Editing a minibinder against a Croceibacter atlanticus HPt domain

The target is an HPt domain-containing protein from Croceibacter atlanticus.

Target sequence: MYNLNDIKDIANGDQEFLRTLIKTFIVEVPPDANGLSEAVENGNAALAYQYAHKLKPNLKSFGLNLDFEIGVIENWSERKTEQENAAKASLAISSTIHKVIKSLREDYSL

Starting binder sequence: MIEELEELLSSPAVSRHTRRVLRKLLRKFRFLRKKASFPPPHFPPSGGPPDSNFYRAFEIFLNMAPLVIRFILREEERARRRRQ

All structures and effects on binding described here are computed predictions, not laboratory measurements.

1. Q: R56, in the binder's third helix, rests against target D6 and forms a salt bridge with it. Predict the direction in which R56Y shifts affinity for the target. A: Neither direction; predicted affinity is about the same, and the starting design remains the running best. Y56 hydrogen-bonds to target D6, which suggests that a neutral polar contact can stand in for the charge pair.

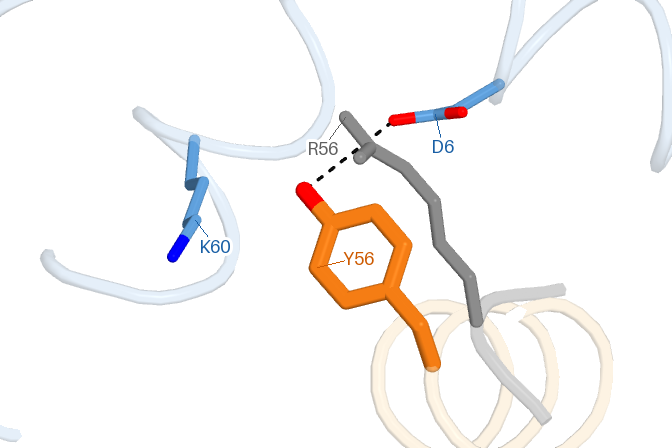
The R56Y edit beside target D6 and K60, with the old side chain in gray, the new one in orange and target residues in blue. The close-ups each come from a single predicted structure, whose polar contacts are dashed; the text counts only contacts that most of the models share.

2. Q: Binder R20, in the second helix, pairs with target E16. In the third helix, L67 lies against target E28 and N58, and R74 forms a salt bridge with that same E28. What's the binding verdict on R20H, L67I and R74L together? A: Unfavorable: much weaker predicted binding, so the edits are dropped. The candidate cannot be placed reliably on the target. Removing positive partners for the target's glutamates may contribute, but no single edit can be blamed.

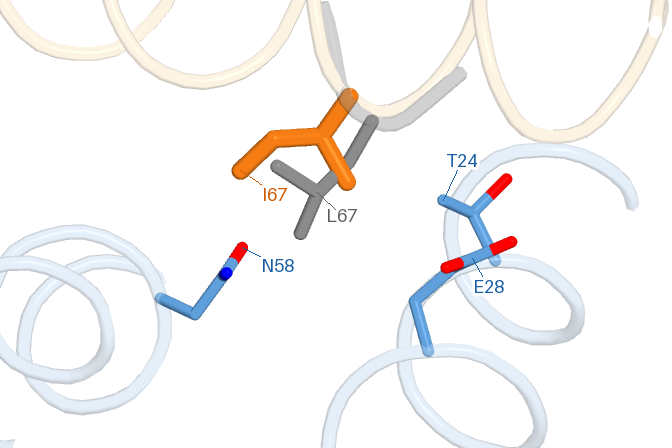
The L67I edit with target T24, E28 and N58.

3. Q: Binder K28, in the second helix, touches target I10 and hydrogen-bonds to its backbone. In the third helix, A57 grazes target I10 and R74 pairs with target E28. Briefly: K28F, A57P and R74I, and binding? A: They severely impair predicted binding and are discarded. No dependable binding arrangement emerges. Proline may distort the helix, and the other substitutions remove polar partners for the target, though these effects cannot be separated.

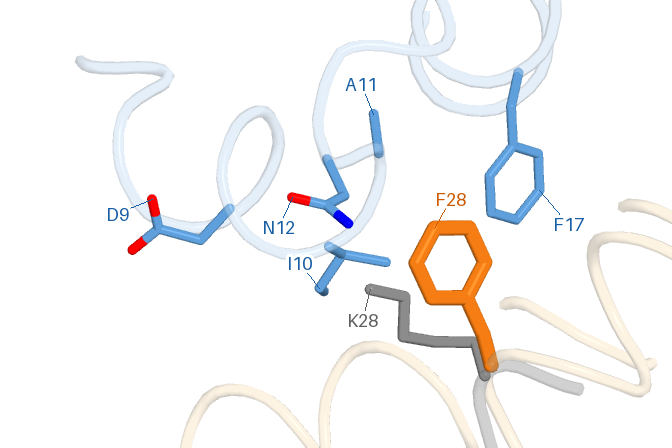
The K28F edit with target D9, I10, A11, N12 and F17.

4. Q: Binder R70, in the third helix, leans on target E28 and forms a salt bridge with it, while sitting near the like charge of target K54. Which way does R70Y shift affinity? A: Downward; predicted affinity drops sharply, and the running best stands. The modelled complex is too uncertain to yield contacts. One possibility is that a rigid aromatic ring fits this charged patch less well than a flexible polar side chain.

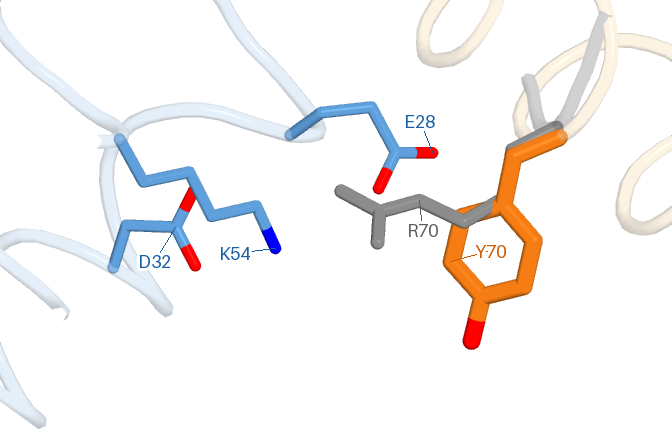
The R70Y edit with target E28, D32 and K54.

5. Q: Binder H17, in the second helix, brushes target E16. Binder R70 pairs with target E28, and its neighbor F71 spreads across target T20, K23, T24, V27 and E28. What's the verdict on H17N, R70I and F71I? A: Unfavorable: modelled binding is far weaker, and none is kept. The binder's position becomes uncertain. Isoleucine may be unable to cover the stretch of target helix that the phenyl ring spans, although the other edits could matter as much.

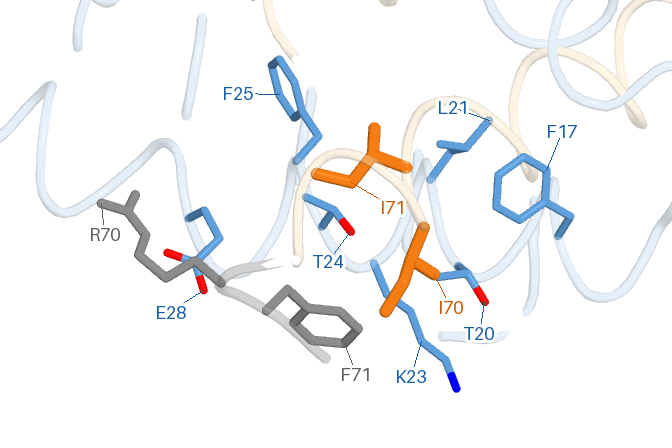
F71I and R70I, laid onto the earlier design's pose, with target residues including T20, K23, T24 and E28.

6. Q: Binder V21, in the second helix, lightly touches target F17 and T20. In the third helix, M64 nestles against target L21, T24 and F62, while F71 lies along the target helix bearing T24. Briefly: V21S, M64D and F71E, and binding? A: They greatly impair it in the prediction, so the running best is unchanged. There is no trustworthy placement to inspect. Plausibly, the new carboxylates are costly to bury against nonpolar surface and are repelled by nearby target acids, but the edits are tested only as a group.

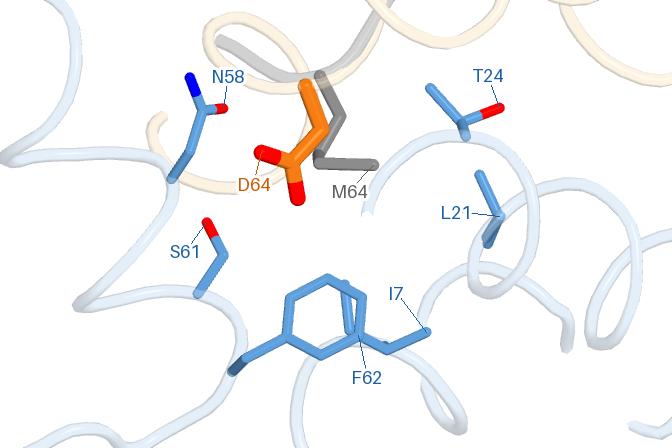
M64D, laid onto the earlier design's pose, with target I7, L21, T24, N58, S61 and F62.

7. Q: Along the binder's third helix, I60 contacts target D6 and I10, N63 meets target P57, and L67 meets target E28 and N58. Predict how I60V, N63K and L67Q shift affinity. A: Downward; computed affinity falls steeply, and the set is dropped. The candidate finds no convincing position on the target. Added charge at binder position 63 or lost hydrophobic contact at 67 could be responsible, but each edit's share is unknown.

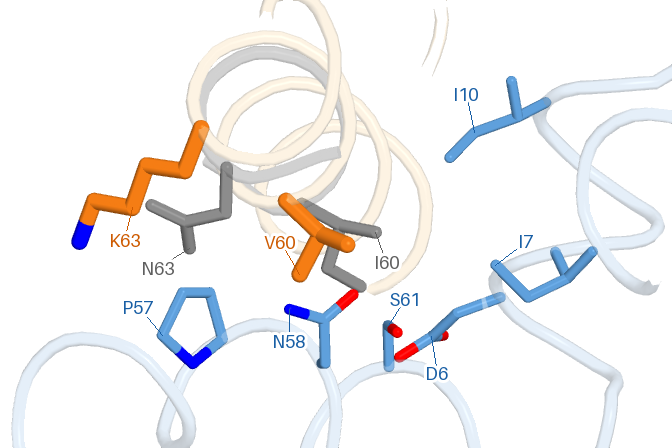
I60V and N63K with target D6, I7, I10, P57, N58 and S61.

8. Q: Binder I60 sits against target D6 and I10. What's the binding verdict on I60M? A: Unfavorable: weaker predicted binding, so isoleucine stays. M60 still touches target D6, but leaves target I10 and reaches target K60 and S61. A long, flexible side chain may suit this spot less well than a compact, branched one, even though it finds new neighbors.

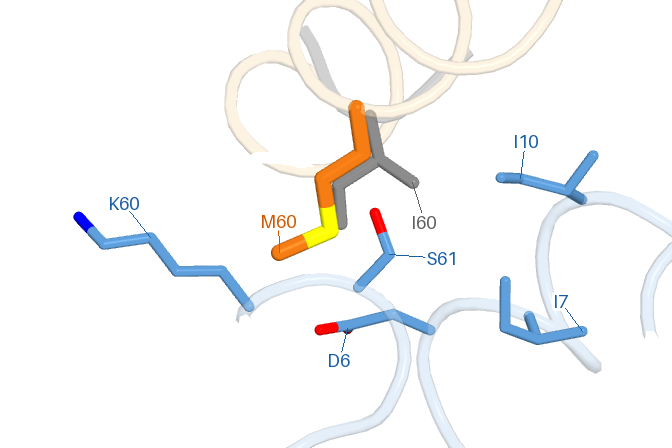
The I60M edit with target D6, I7, I10, K60 and S61.

9. Q: Binder R56 lies against target D6 and pairs with its charge. Briefly: R56G and binding? A: It impairs predicted binding and is not kept. G56 makes no lasting contact with the target. Since tyrosine is tolerated here, the position probably benefits from a side chain that can engage target D6, charged or not. Glycine may also loosen the helix.

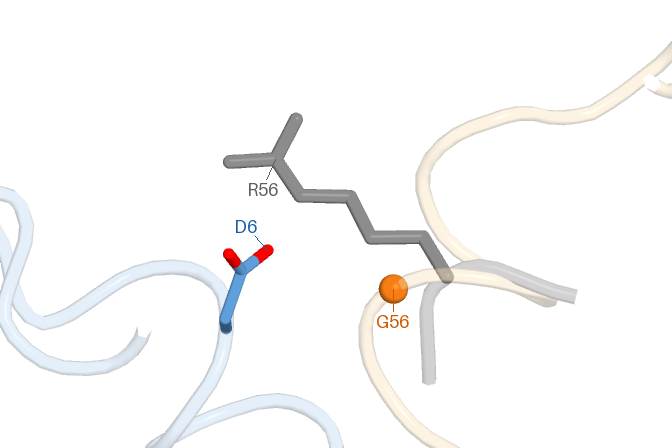
The R56G edit with target D6.

10. Q: Binder K24, in the second helix, touches target D14 and F17 and forms salt bridges with target D14 and E16. In which direction does K24R move affinity? A: Downward; affinity is expected to drop, and lysine is retained. R24 preserves the salt bridges and the contact with target F17, but leans on target E16 in place of D14. Such similar contacts do not readily explain the loss.

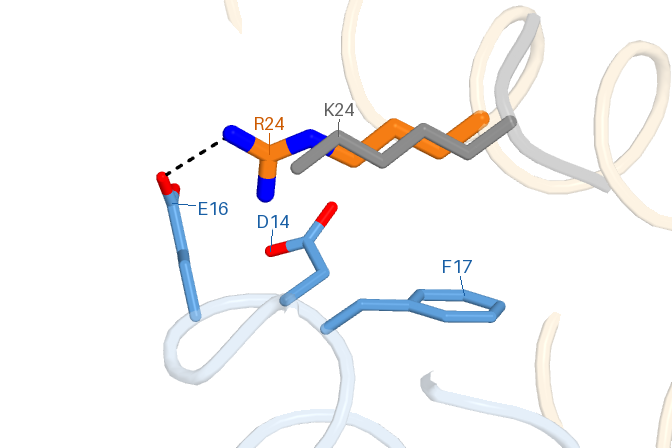
The K24R edit with target D14, E16 and F17.

11. Q: Binder M64 sits among target L21, T24 and F62. What's the binding verdict on M64Y? A: Favorable: stronger predicted binding, and this candidate becomes the running best. Y64 keeps those neighbors, adds target I7, N58 and S61, and hydrogen-bonds to the target backbone at L21 and F25. The ring probably fills the space between the target's helices more fully, while its hydroxyl anchors it. Elsewhere, binder K28 gains a salt bridge with target D9, binder L67 reaches target T24, and binder V68 reaches target L21. Binder R56 and R70 cease to pack closely against target D6 and E28, respectively, though their salt bridges persist.

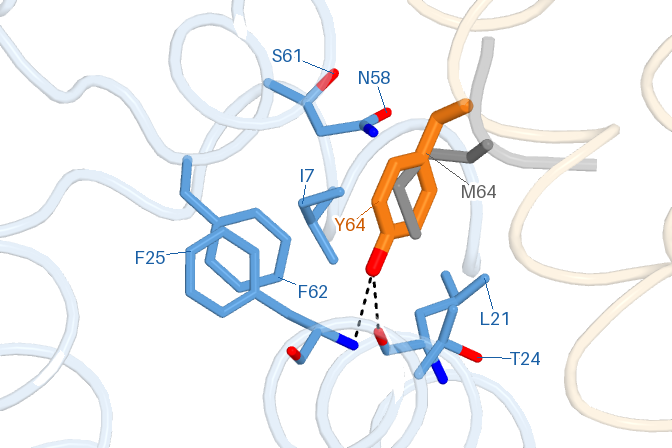
The M64Y edit with target I7, L21, T24, F25, N58, S61 and F62.

12. Q: Binder L32, in the second helix, has no consistent contact with the target. Briefly: L32F and binding? A: It improves modelled binding and joins M64Y in the running best. F32 only skims target D9, so direct contacts do not account for the gain. The larger ring might help steady the binder's own structure.

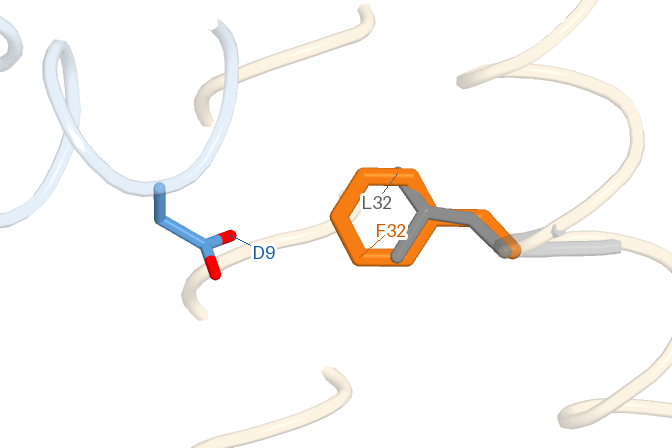
The L32F edit with target D9.

13. Q: Binder F61, in the third helix, rests on target I10. Predict the direction in which F61Y shifts affinity. A: Neither direction; computed affinity is essentially unchanged, and phenylalanine stays. Y61 rests on target I10 too. The aromatic ring appears to supply the useful contact, with little added by the hydroxyl.

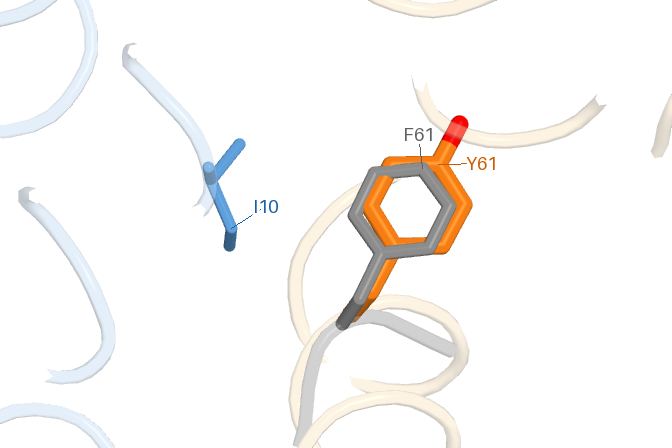
The F61Y edit with target I10.

14. Q: Binder R20 forms a salt bridge with target E16. What's the binding verdict on R20L? A: Indifferent: no real change in predicted binding, so the edit is not carried forward. L20 has no stable target contact, and binder K24 also loses its salt bridge with target E16. Pairing with this glutamate seems to contribute little, perhaps because water satisfies its charge about as well.

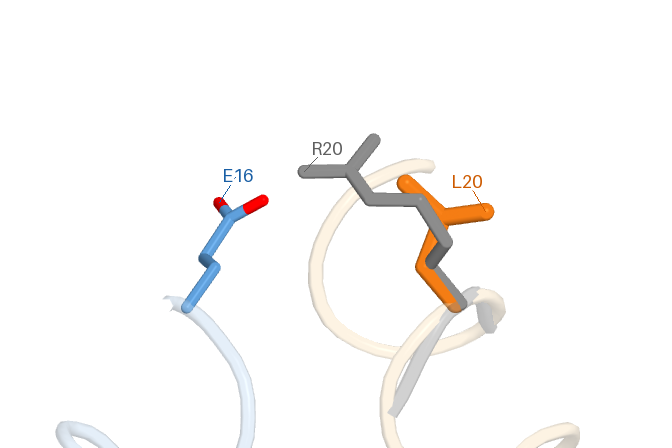
The R20L edit with target E16.

15. Q: Binder K24 touches target D14 and F17 and pairs with target D14 and E16. Binder R56 pairs with target D6, and binder I60 now lies against target D6 and S61. Briefly: K24A, R56K and I60M, and binding? A: They impair predicted binding, and the running best holds. A24 retains only target F17, K56 has no persistent target contact, and M60 touches target D6, I10 and S61. Meanwhile, binder H17 gains a hydrogen bond to target E16, and binder R20 settles against that glutamate and pairs with target D14. These gains apparently fail to offset the lost salt bridges or the methionine, which is unfavorable alone in candidate 8.

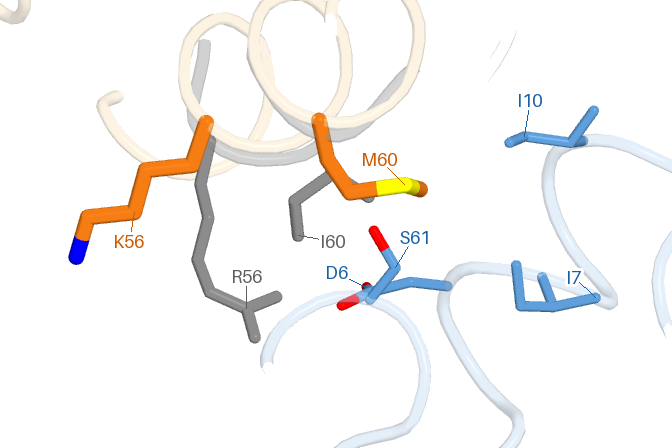
I60M and R56K with target D6, I7, I10 and S61.

16. Q: Binder K28 now touches target I10 and holds target D9 through a salt bridge and a backbone hydrogen bond. Binder A57 just grazes target D9, while binder R70 pairs with target E28 and D32, close to the positive target K54. Predict how K28R, A57R and R70Q shift affinity. A: Upward; predicted affinity rises, and all three enter the running best. R28 keeps the lysine's contacts and adds target N12. R57 lies against target D9 and forms a salt bridge with it, Q70 hydrogen-bonds to target E28, and binder Y64 gains contact with target I10. Fuller engagement of target D9 and less repulsion near target K54 are plausible reasons, but the credit belongs to the set.

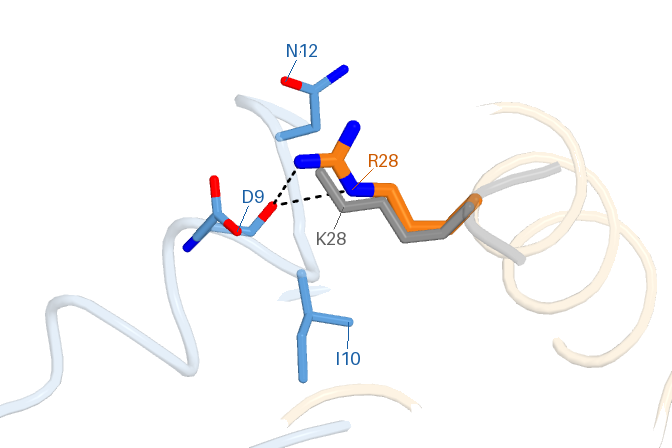
The K28R edit with target D9, I10 and N12.

17. Q: Binder I60 contacts target D6 and S61. What's the binding verdict on I60V alone? A: Indifferent: no real change is predicted, and isoleucine remains. V60 keeps the same partners, although binder Y64 loses contact with target S61. A smaller branched side chain seems sufficient. This hints that the other edits drive the loss in candidate 7, though the surrounding design has since changed.

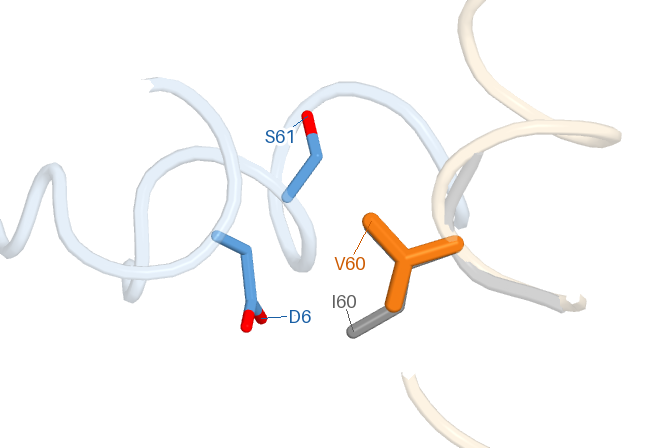
The I60V edit with target D6 and S61.

The overall best is candidate 16, which carries K28R, L32F, A57R, M64Y and R70Q. Its predicted binding is far better than that of the starting design, and its interface is modelled with confidence.

Final binder sequence: MIEELEELLSSPAVSRHTRRVLRKLLRRFRFFRKKASFPPPHFPPSGGPPDSNFYRRFEIFLNYAPLVIQFILREEERARRRRQ

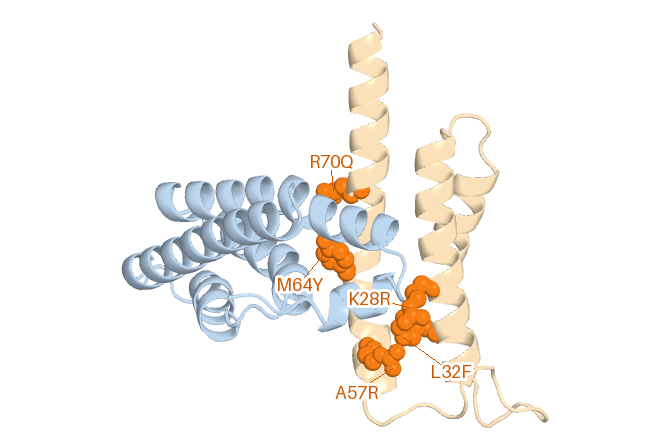
The whole final complex, with the target in pale blue, the binder in pale orange and side chains that differ from the start as orange spheres.

Against this target, the predictions favor an aromatic and hydrophobic core on the binder's third helix. At its center, Y64 reaches among target I7, I10, L21 and F62 and hydrogen-bonds to the target backbone. Around it, the binder is well served by a compact branched residue at 60 and an aromatic ring at 61, while its nonpolar L67, V68 and F71 cover the surface around target T24. From the second helix, V21 and L25 meet target T20 and F17, respectively, and phenylalanine is preferred to leucine at binder position 32 for reasons the contacts leave open.

Around that core, the predictions favor positive or hydrogen-bonding partners for the target's acids. On the binder, this means lysine at 24 for target D14, and arginine or tyrosine at 56 for target D6. Arginines at 28 and 57 facing target D9, with neutral glutamine at 70 facing target E28, are supported as a group. Binder R74 also pairs with target E28 but is never edited alone, whereas the salt bridges to target E16 appear dispensable.

The predictions argue against arginine at binder position 24, glycine at 56, methionine at 60 and tyrosine at 70. With less certainty, because the evidence comes from combined edits, they also discourage proline within the third helix and acidic residues in the hydrophobic core.